Researcher: The target is the Fic-like C-terminal domain-containing protein (filamentation induced by cAMP) from Gammaproteobacteria.

Target sequence: MILRALEQSLTPQVTPQVTPQVGELLAALKGEMSREAIQGALQLQDRKSFRERYLQPALNAGWIEMTLPDKPNSRLQKYRLTAEGAALRRQQ

Starting antibody Fv, each chain numbered sequentially: VH: QVQLVQSGAEVKKPGASVKVSCKASGYISDSLGTNWMRQAPGQGLEWMGWIVGDEGWTTYADKFQGRVTFTLDTSISTAYMELSRLRSDDTAVYYCARKTLQPKTKLYVISIWGQGTLVTVSS VL: DVVMTQSPLSLPVTLGQPASISCRSSQSLLDSDGKNELHWYLQKPGQSPQLLIYLASNRASGVPDRFSGSGSGTDFTLKISRVEAEDVGVYYCMQGVQFPLTFGQGTKLEIK

A model of the two together, with the target as the first chain:
């Protein structure tokens, strides 16, 4: 109790640094989804912009992961939340 | 084109709560969410937070954490903001805002705002 | 938090003359794709804010070409080449690079 209260008062309450774009991706991701399905759920028309502003940053931050990490260019590739990404979404 | 229509003005006493609605006309993707801002009389704009997704994932500005609650009713395309334990310095116009697609660039930017809801808190 | 600082805060201008508003951020607003997440809004008297310029330099639909935006990283400028009566209001810059979203203090443009 006291230690947890002190942690909250002594360490800044850090909202995980999420860009608005990554936040939108994390909210849209249900189960395992292909790149095309995620892009479609976000209604994004530009593949390059989707990859650079949404997909790659979420991967780099470790909030989502590939289901086939050894075959990054597979047409069967899908993406899912990591434990870290799921916890981030639940913190609210 | 989508419009955001907010509930009408409210007068409250200190210590009360207020709930402001923001209804979208037309199609809106749950993935883009709804932002809430406020503007005290003669002052600038202040972001209060954001709610996104059909599960209603929220992010609140630290200043409002513990006093504000965002909710969604997706069946009627309506977002809500409830602010509790009102004080006189909560007197402000409250806005909802959402991204729309910019046709020239194909990028989403916050571009539609509700008409604003004046909340007056006075003794 | 990203602090947004506008100058001037009050901008009296003679009709037909140019106007310039500065916005500075405490951190770079470049996103991962090299675009600046800096947007300008105009709030006319009694109205909601309306998008004017997005991603530093793109005019929103219906915005006259006398409005232009420039800058990158931490320093941005909004210019009006020739002020008209309908340009009266408060101009805000906003950063969209990270939560919390933050606005400049606003620049009130008025006709002398």
């Amino acid at each position: 109790m006291i230690l947890r209260a002190l942690e909250q008062s002594l360490t800044p309450q850090v909202t995980p640094q999420v860009t608005p774009q990554v936040g939108e991706l994390l909210a849209a991701l249900k189960g395992e989804m292909s790149r095309e399905a995620i892009q479609g759920a976000l209604q994004l028309q530009d593949r390059k912009s989707f990859r650079e502003r949404y997909l790659q940053p979420a991967l780099n931050a470790g909030w989502i992961e590939m289901t086939l990490p050894d075959k990054p260019n597979s047409r069967l590739q899908k993406y899912r939340l990591t434990a870290e990404g799921a916890a981030l979404r639940r913190q609210q | 084109q989508v419009q955001l229509v907010q509930s009408g003005a409210e007068v409250k006493k200190p210590g009360a709560s207020v709930k402001v609605s923001c209804k979208a006309s037309g199609y809106i993707s749950d993935s883009l969410g709804t932002n809430w801002m406020r503007q005290a009389p003669g002052q600038g704009l202040e972001w209060m937070g954001w709610i996104v997704g059909d599960e209603g994932w929220t992010t609140y500005a630290d200043k409002f954490q513990g006093r504000v609650t965002f909710t969604l009713d997706t069946s009627i395309s309506t977002a809500y903001m409830e602010l509790s334990r009102l004080r006189s310095d909560d007197t402000a116009v409250y806005y909802c805002a959402r991204k729309t697609l910019q046709p020239k660039t194909k990028l989403y930017v916050i571009s539609i705002w509700g008409q604003g809801t004046l909340v007056t808190v006075s003794s | 938090d990203v602090v947004m600082t506008q100058s001037p805060l009050s901008l009296p201008v003679t009709l037909g003359q140019p106007a310039s508003i500065s916005c500075r951020s405490s951190q770079s607003l470049l996103d991962s794709d090299g675009k600046n997440e800096l947007h300008w809004y105009l709030q006319k008297p009694g109205q909601s804010p309306q998008l004017l310029i997005y991603l530093a330099s793109n005019r929103a639909s219906g915005v006259p070409d006398r409005f232009s935006g420039s800058g990158s990283g931490t320093d941005f400028t909004l210019k009006i080449s020739r002020v008209e009566a309908e340009d009266v209001g408060v101009y805000y810059c906003m950063q969209g690079v990270q939560f919390p979203l933050t606005f400049g203090q606003g620049t009130k443009l008025e006709i002398k």

Modeller: Every structure and binding outcome here comes from computation rather than measurement.

Researcher: The first mutant is HC L107R + LC D33T. HC Leu107 grazes target Ser49 and Arg53, while LC Asp33 salt-bridges Arg53 but lies against the like-charged Glu52. Does the binder hold on any differently?

Modeller: Yes, it is predicted to hold on better, and both changes carry forward. HC Arg107 and LC Thr33 both rest against target Arg53. Relief of repulsion from Glu52 may contribute, but a salt bridge goes and a positive pair appears, so the cause is unclear.

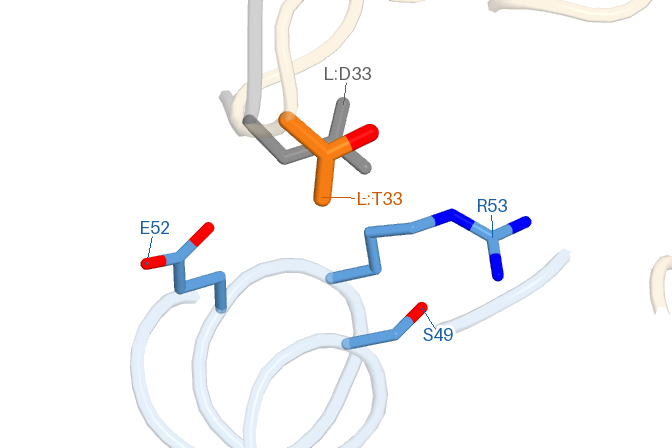
LC D33T, old side chain gray and new orange, with target Ser49, Glu52 and Arg53 in blue. Dashes in these pictures mark polar contacts in a single prediction; the description keeps to bonds found in a majority of the models.

Researcher: HC Glu55 has no consistent target contact. Does HC E55Q bind more tightly than the best design so far?

Modeller: No, predicted binding is essentially unchanged, so it is not kept. The glutamine only brushes target Gln92, suggesting a peripheral position.

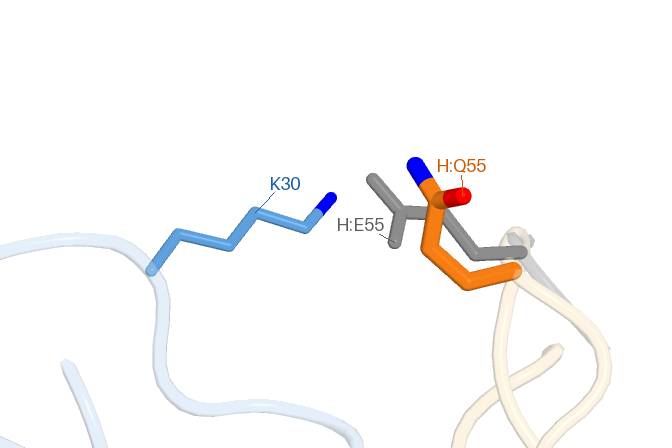
HC E55Q with target Lys30.

Researcher: HC Ser31 grazes target Glu24, Ala41 and Leu42, and HC Tyr108 hydrogen-bonds the Gln43 backbone and touches Leu44. LC Gly96 grazes target Pro20, while LC Phe99 covers Val18 and Pro20. What is your estimate for HC S31A + HC Y108F + LC G96A + LC F99L?

Modeller: It greatly weakens binding, by this estimate. No reliable pose emerges, and no single change can be blamed.

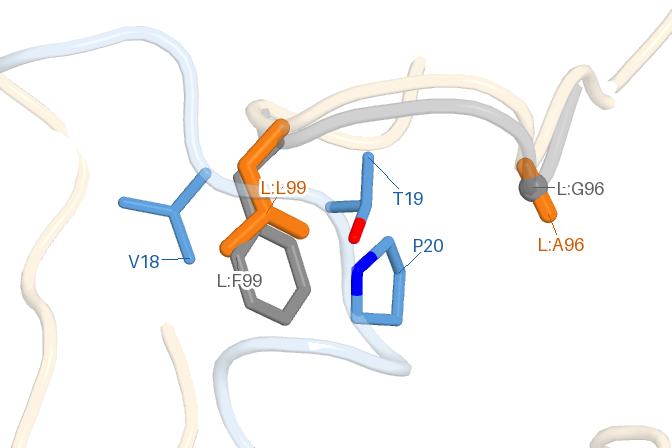
LC F99L + LC G96A laid onto the earlier pose, with target Val18, Thr19 and Pro20.

Researcher: HC Trp57 lies against target Leu26, Ala27 and Arg89, and HC Arg107 against Arg53. Tell me if HC W57K + HC R107Q compromises binding.

Modeller: Yes, severely in the prediction, and the binder's placement becomes uncertain. Losing the broad ring that spans two target helices is a plausible cause, though not isolated here.

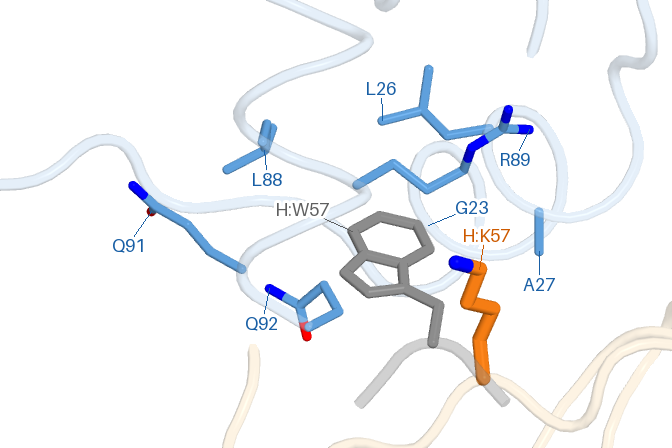
HC W57K with target Leu26, Ala27 and Arg89.

Researcher: If we swap in HC S31V, where the serine skims target Glu24, Ala41 and Leu42, does the hold change?

Modeller: Yes, the modelled hold is weaker. Valine contacts target Ala28 and Leu42, but its branched side chain may fit less comfortably than a smaller one.

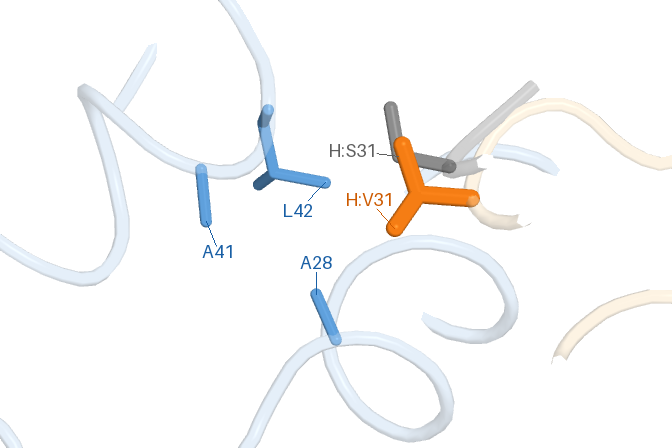
HC S31V with target Ala28, Ala41 and Leu42.

Researcher: HC Lys99 salt-bridges target Glu24, while HC Gly53, HC Lys106 and LC Gly96 brush target Ala27, Gln45 and Pro20 respectively. Does HC G53N + HC K99Y + HC K106Y + LC G96A bind more tightly?

Modeller: No, predicted binding is far weaker, with no dependable pose. Tyrosine cannot supply the charge that pairs with target Glu24, although the other changes may matter too.

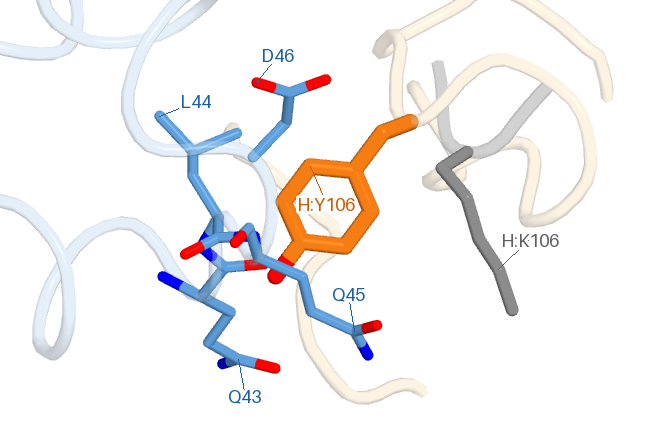
HC K106Y laid onto the earlier pose, with target Gln43 through Asp46.

Researcher: HC Ser29, in CDR-H1, hydrogen-bonds target Gln43. Would you estimate that HC S29N strengthens, weakens or preserves binding?

Modeller: Strengthens, by this estimate, and it joins the best design so far. Asparagine keeps that bond, nestles against target Gln43 and also bonds to the Leu42 backbone. Its longer amide side chain probably reaches partners that serine cannot. Elsewhere, HC Leu32 meets target Glu24 and HC Trp57 bonds to the Leu88 backbone.

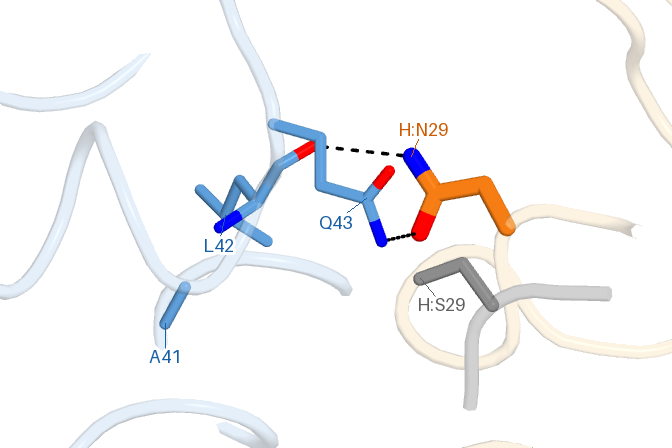
HC S29N with target Ala41, Leu42 and Gln43.

Researcher: HC Ser31 now bonds to the target's Ala41 backbone and touches Leu42, and HC Arg107 still leans on Arg53. Tell me if HC S31A + HC R107L compromises binding.

Modeller: No, predicted binding is intact but no better, so neither is kept. Alanine retains target Leu42 without the hydrogen bond, and leucine grazes Ser49 and Arg53. Small size may matter more than the hydroxyl at HC position 31.

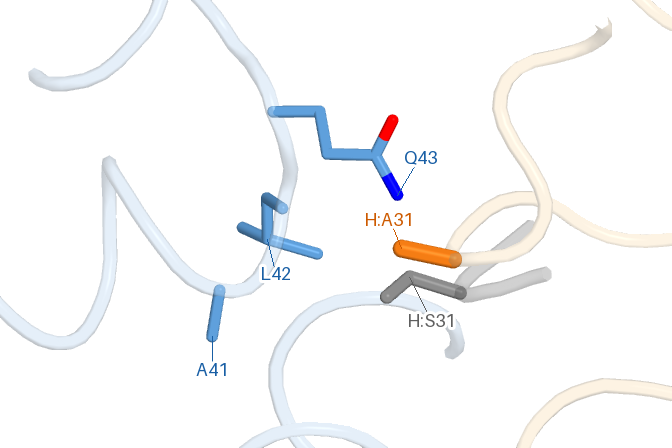
HC S31A with target Ala41, Leu42 and Gln43.

Researcher: HC Asp54 salt-bridges target Lys30. In CDR-H3, HC Lys106 touches target Gln45, HC Arg107 meets Arg53, and HC Tyr108 engages Gln43 and Leu44. Does HC D54E + HC K106S + HC R107W + HC Y108H hold on differently?

Modeller: Not really; the computed hold is about the same, and the best design so far stays. Glutamate hardly reaches target Lys30, but serine bonds to the Gln45 and Asp46 backbones. Tryptophan rests on target Arg53, and histidine keeps Leu44 while bonding to the Leu42 backbone. Gains and losses may cancel.

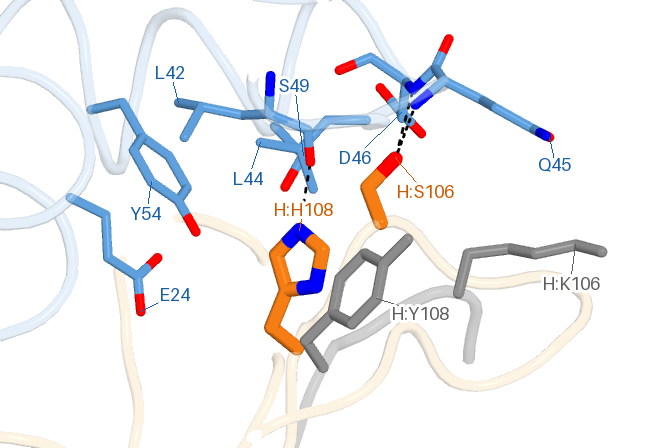
HC Y108H + HC K106S with target Leu42, Leu44, Gln45 and Asp46.

Researcher: HC Tyr108 bonds to the target's Gln43 backbone, and LC Asp31 salt-bridges Arg53. Does HC Y108F + LC D31Y bind more tightly?

Modeller: No, modelled binding is far weaker. The binder sits differently, with the phenylalanine on target Gly62 and the new tyrosine bonding to Glu65 and Arg80. Removing both polar anchors may undo the original arrangement.

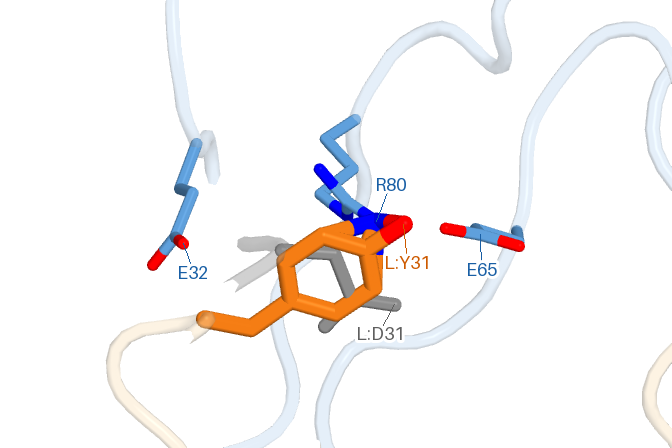
LC D31Y, the old binder laid onto the new pose, with target Glu32, Glu65 and Arg80.

Researcher: What is your estimate for HC Y108I alone, replacing the tyrosine that engages target Gln43 and Leu44?

Modeller: It greatly weakens binding, by this estimate. Isoleucine still touches target Leu44 but cannot bond to the Gln43 backbone. Together with the histidine mutant, this suggests the site prefers a ring that can hydrogen-bond.

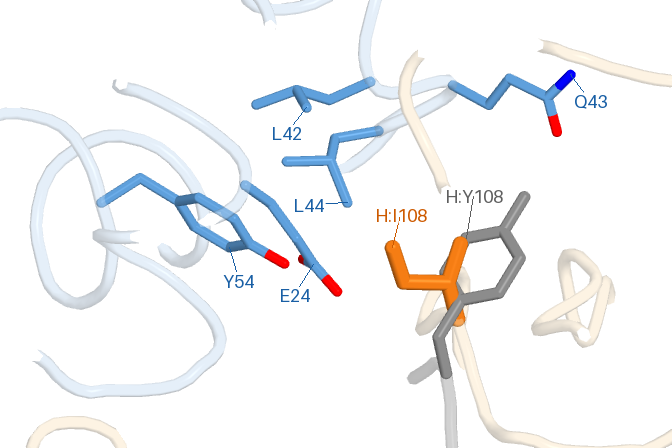
HC Y108I with target Leu42, Gln43 and Leu44.

Researcher: HC Trp57 spans target Gly23, Leu26, Ala27, Leu88 and Arg89, and HC Lys99 pairs with Glu24. HC Tyr108 and LC Ser32 bond to the target backbone at Gln43 and Glu52. Tell me if HC W57H + HC K99R + HC Y108L + LC S32K compromises binding.

Modeller: Yes, predicted binding falls sharply, leaving no trustworthy pose. Losing the tyrosine could suffice, but several anchors change together.

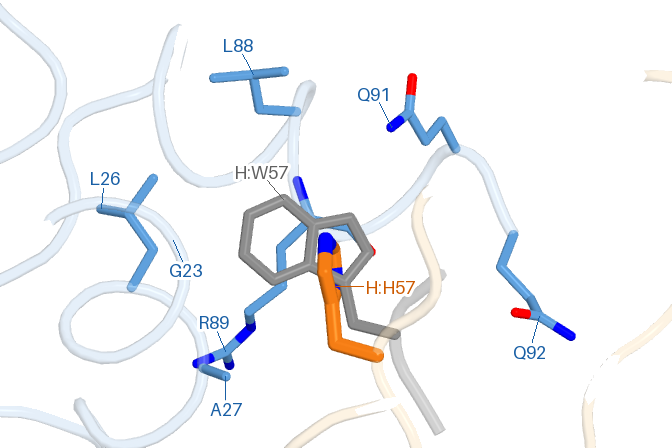
HC W57H laid onto the earlier pose, with target Leu26, Ala27, Leu88 and Arg89.

Researcher: HC Arg107 and LC Thr33 touch target Arg53, LC Gly96 grazes Pro20, and LC Gln98 touches Gln17. With HC R107L + LC T33D + LC G96A + LC Q98I, does the hold change?

Modeller: Yes, it is predicted to hold on better, and all four carry forward, reversing the first mutant's changes. The restored aspartate now salt-bridges target Lys48, and isoleucine contacts both Gln17 and Val18. Leucine only skims target Ser49 and Arg53, as alanine does Pro20. The added nonpolar contact and new charge pairing may help, but neither is isolated.

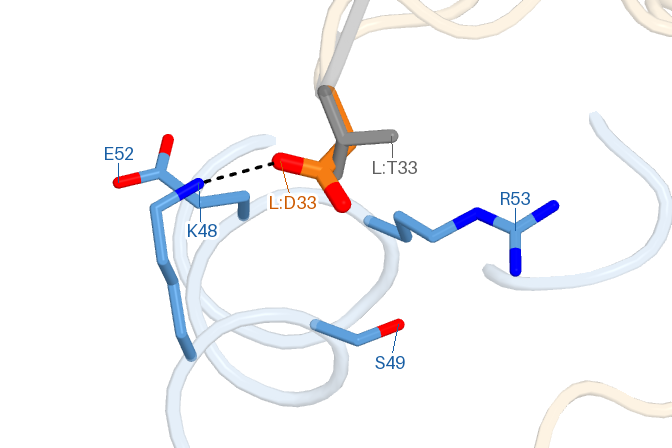
LC T33D with target Lys48, Glu52 and Arg53.

Researcher: HC Lys106 brushes target Gln45. LC Phe99 covers target Val18, Thr19 and Pro20, with a backbone-to-backbone bond to Val18. Does HC K106F + LC F99L bind more tightly?

Modeller: No, predicted binding is weaker. Leucine keeps the backbone bond but loses target Thr19, while the new phenylalanine merely brushes Gln45. Reduced coverage may be responsible, though losing the lysine could also count.

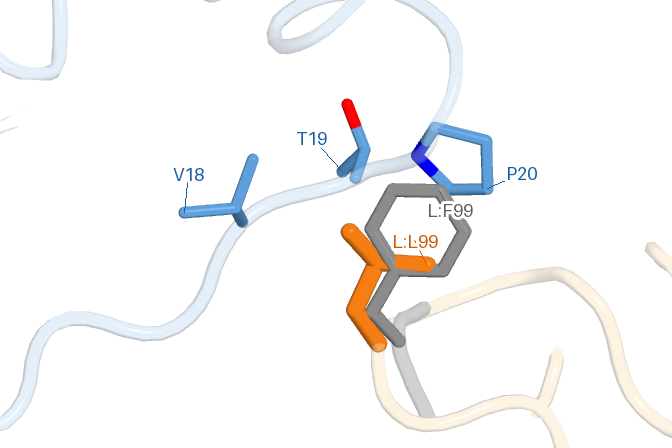
LC F99L with target Val18, Thr19 and Pro20.

Researcher: HC Thr59 just reaches target Gln92. Would HC T59Q strengthen, weaken or preserve binding?

Modeller: It preserves it, by this estimate, and is not kept. Glutamine makes only glancing contact with target Val18 and Gln92, probably too little to matter.

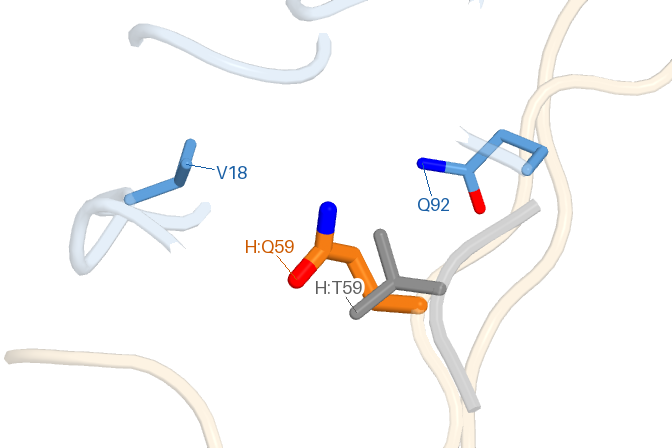
HC T59Q with target Val18 and Gln92.

Researcher: HC Tyr27 hydrogen-bonds target Gln43, and HC Trp57 covers Gly23, Leu26, Ala27, Arg89 and Gln92. Tell me if HC Y27H + HC W57D compromises binding.

Modeller: Yes, heavily in the prediction. The binder shifts, histidine finds no stable partner, and aspartate bonds to target Ser34 near the like-charged Glu36. LC salt bridges to target Lys48 and Arg53 also go. A small charged group seems ill suited to the tryptophan's largely nonpolar patch.

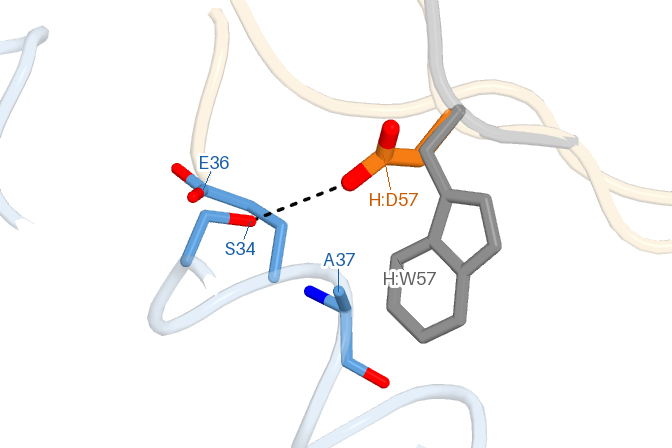
HC W57D, the old binder laid onto the new pose, with target Ser34, Glu36 and Ala37.

Researcher: HC Asn29 bonds to target Leu42 and Gln43, and LC Phe99 pairs backbones with Val18. Does HC N29Y + LC F99P hold on differently?

Modeller: Yes, it is predicted to lose much of its hold, and no clear pose forms. Proline lacks a backbone NH to donate and tyrosine may crowd the asparagine's site, so either could be responsible.

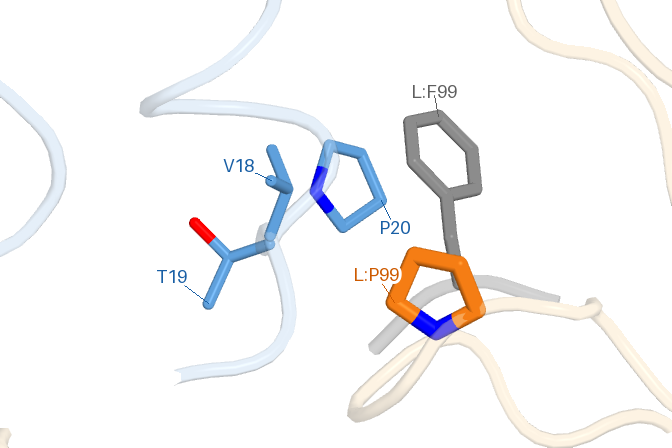
LC F99P laid onto the earlier pose, with target Val18, Thr19 and Pro20.

Researcher: HC Trp57 bridges the target helices bearing Leu26 and Arg89, bonding to the Arg89 backbone. Does HC W57V alone bind more tightly?

Modeller: No, computed binding is far weaker, with no reliable placement. Hydrophobicity alone seems insufficient, since valine has neither the indole's breadth nor its hydrogen-bond donor.

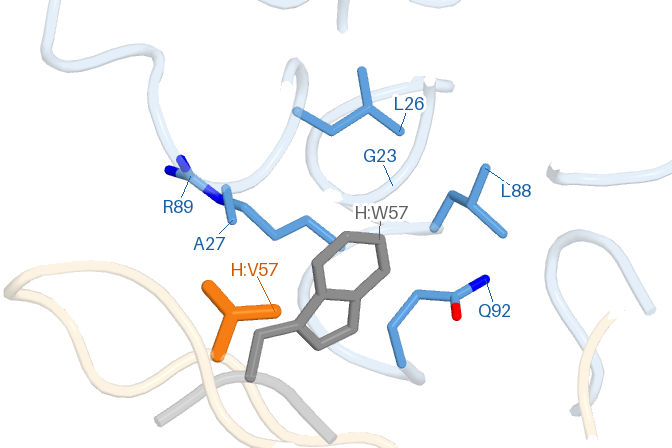
HC W57V with target Gly23, Leu26, Ala27 and Arg89.

Researcher: Which design is best overall?

Modeller: The one carrying HC S29N + LC G96A + LC Q98I, predicted to bind far better than the start.

Its sequence: VH: QVQLVQSGAEVKKPGASVKVSCKASGYINDSLGTNWMRQAPGQGLEWMGWIVGDEGWTTYADKFQGRVTFTLDTSISTAYMELSRLRSDDTAVYYCARKTLQPKTKLYVISIWGQGTLVTVSS VL: DVVMTQSPLSLPVTLGQPASISCRSSQSLLDSDGKNELHWYLQKPGQSPQLLIYLASNRASGVPDRFSGSGSGTDFTLKISRVEAEDVGVYYCMQAVIFPLTFGQGTKLEIK

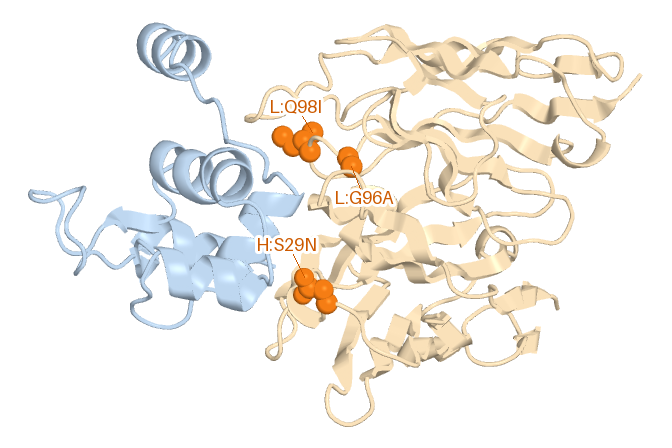
The final complex, target pale blue and binder pale orange, with side chains that differ from the start as orange spheres.

Researcher: What does this target want from a binder?

Modeller: The predictions most clearly favor rings that also hydrogen-bond: HC Trp57 across the target's Leu26 and Arg89 helices, and HC Tyr108 at Gln43 and Leu44. They also favor the amide of HC Asn29 beside target Leu42 and Gln43, with a small residue at HC position 31.

Less directly, since the evidence comes from combined changes, they favor nonpolar LC Ile98 and LC Phe99 along target Gln17 to Pro20, and complementary charges. HC Lys99 pairs with target Glu24, LC Asp31 and LC Glu37 with Arg53, and LC Asp33 with Lys48. HC positions 55, 59 and 107 appear more tolerant.

They argue against shrinking HC Trp57, making HC Tyr108 purely hydrophobic or putting valine at HC position 31, and suggest caution about removing those charges or the ring of LC Phe99.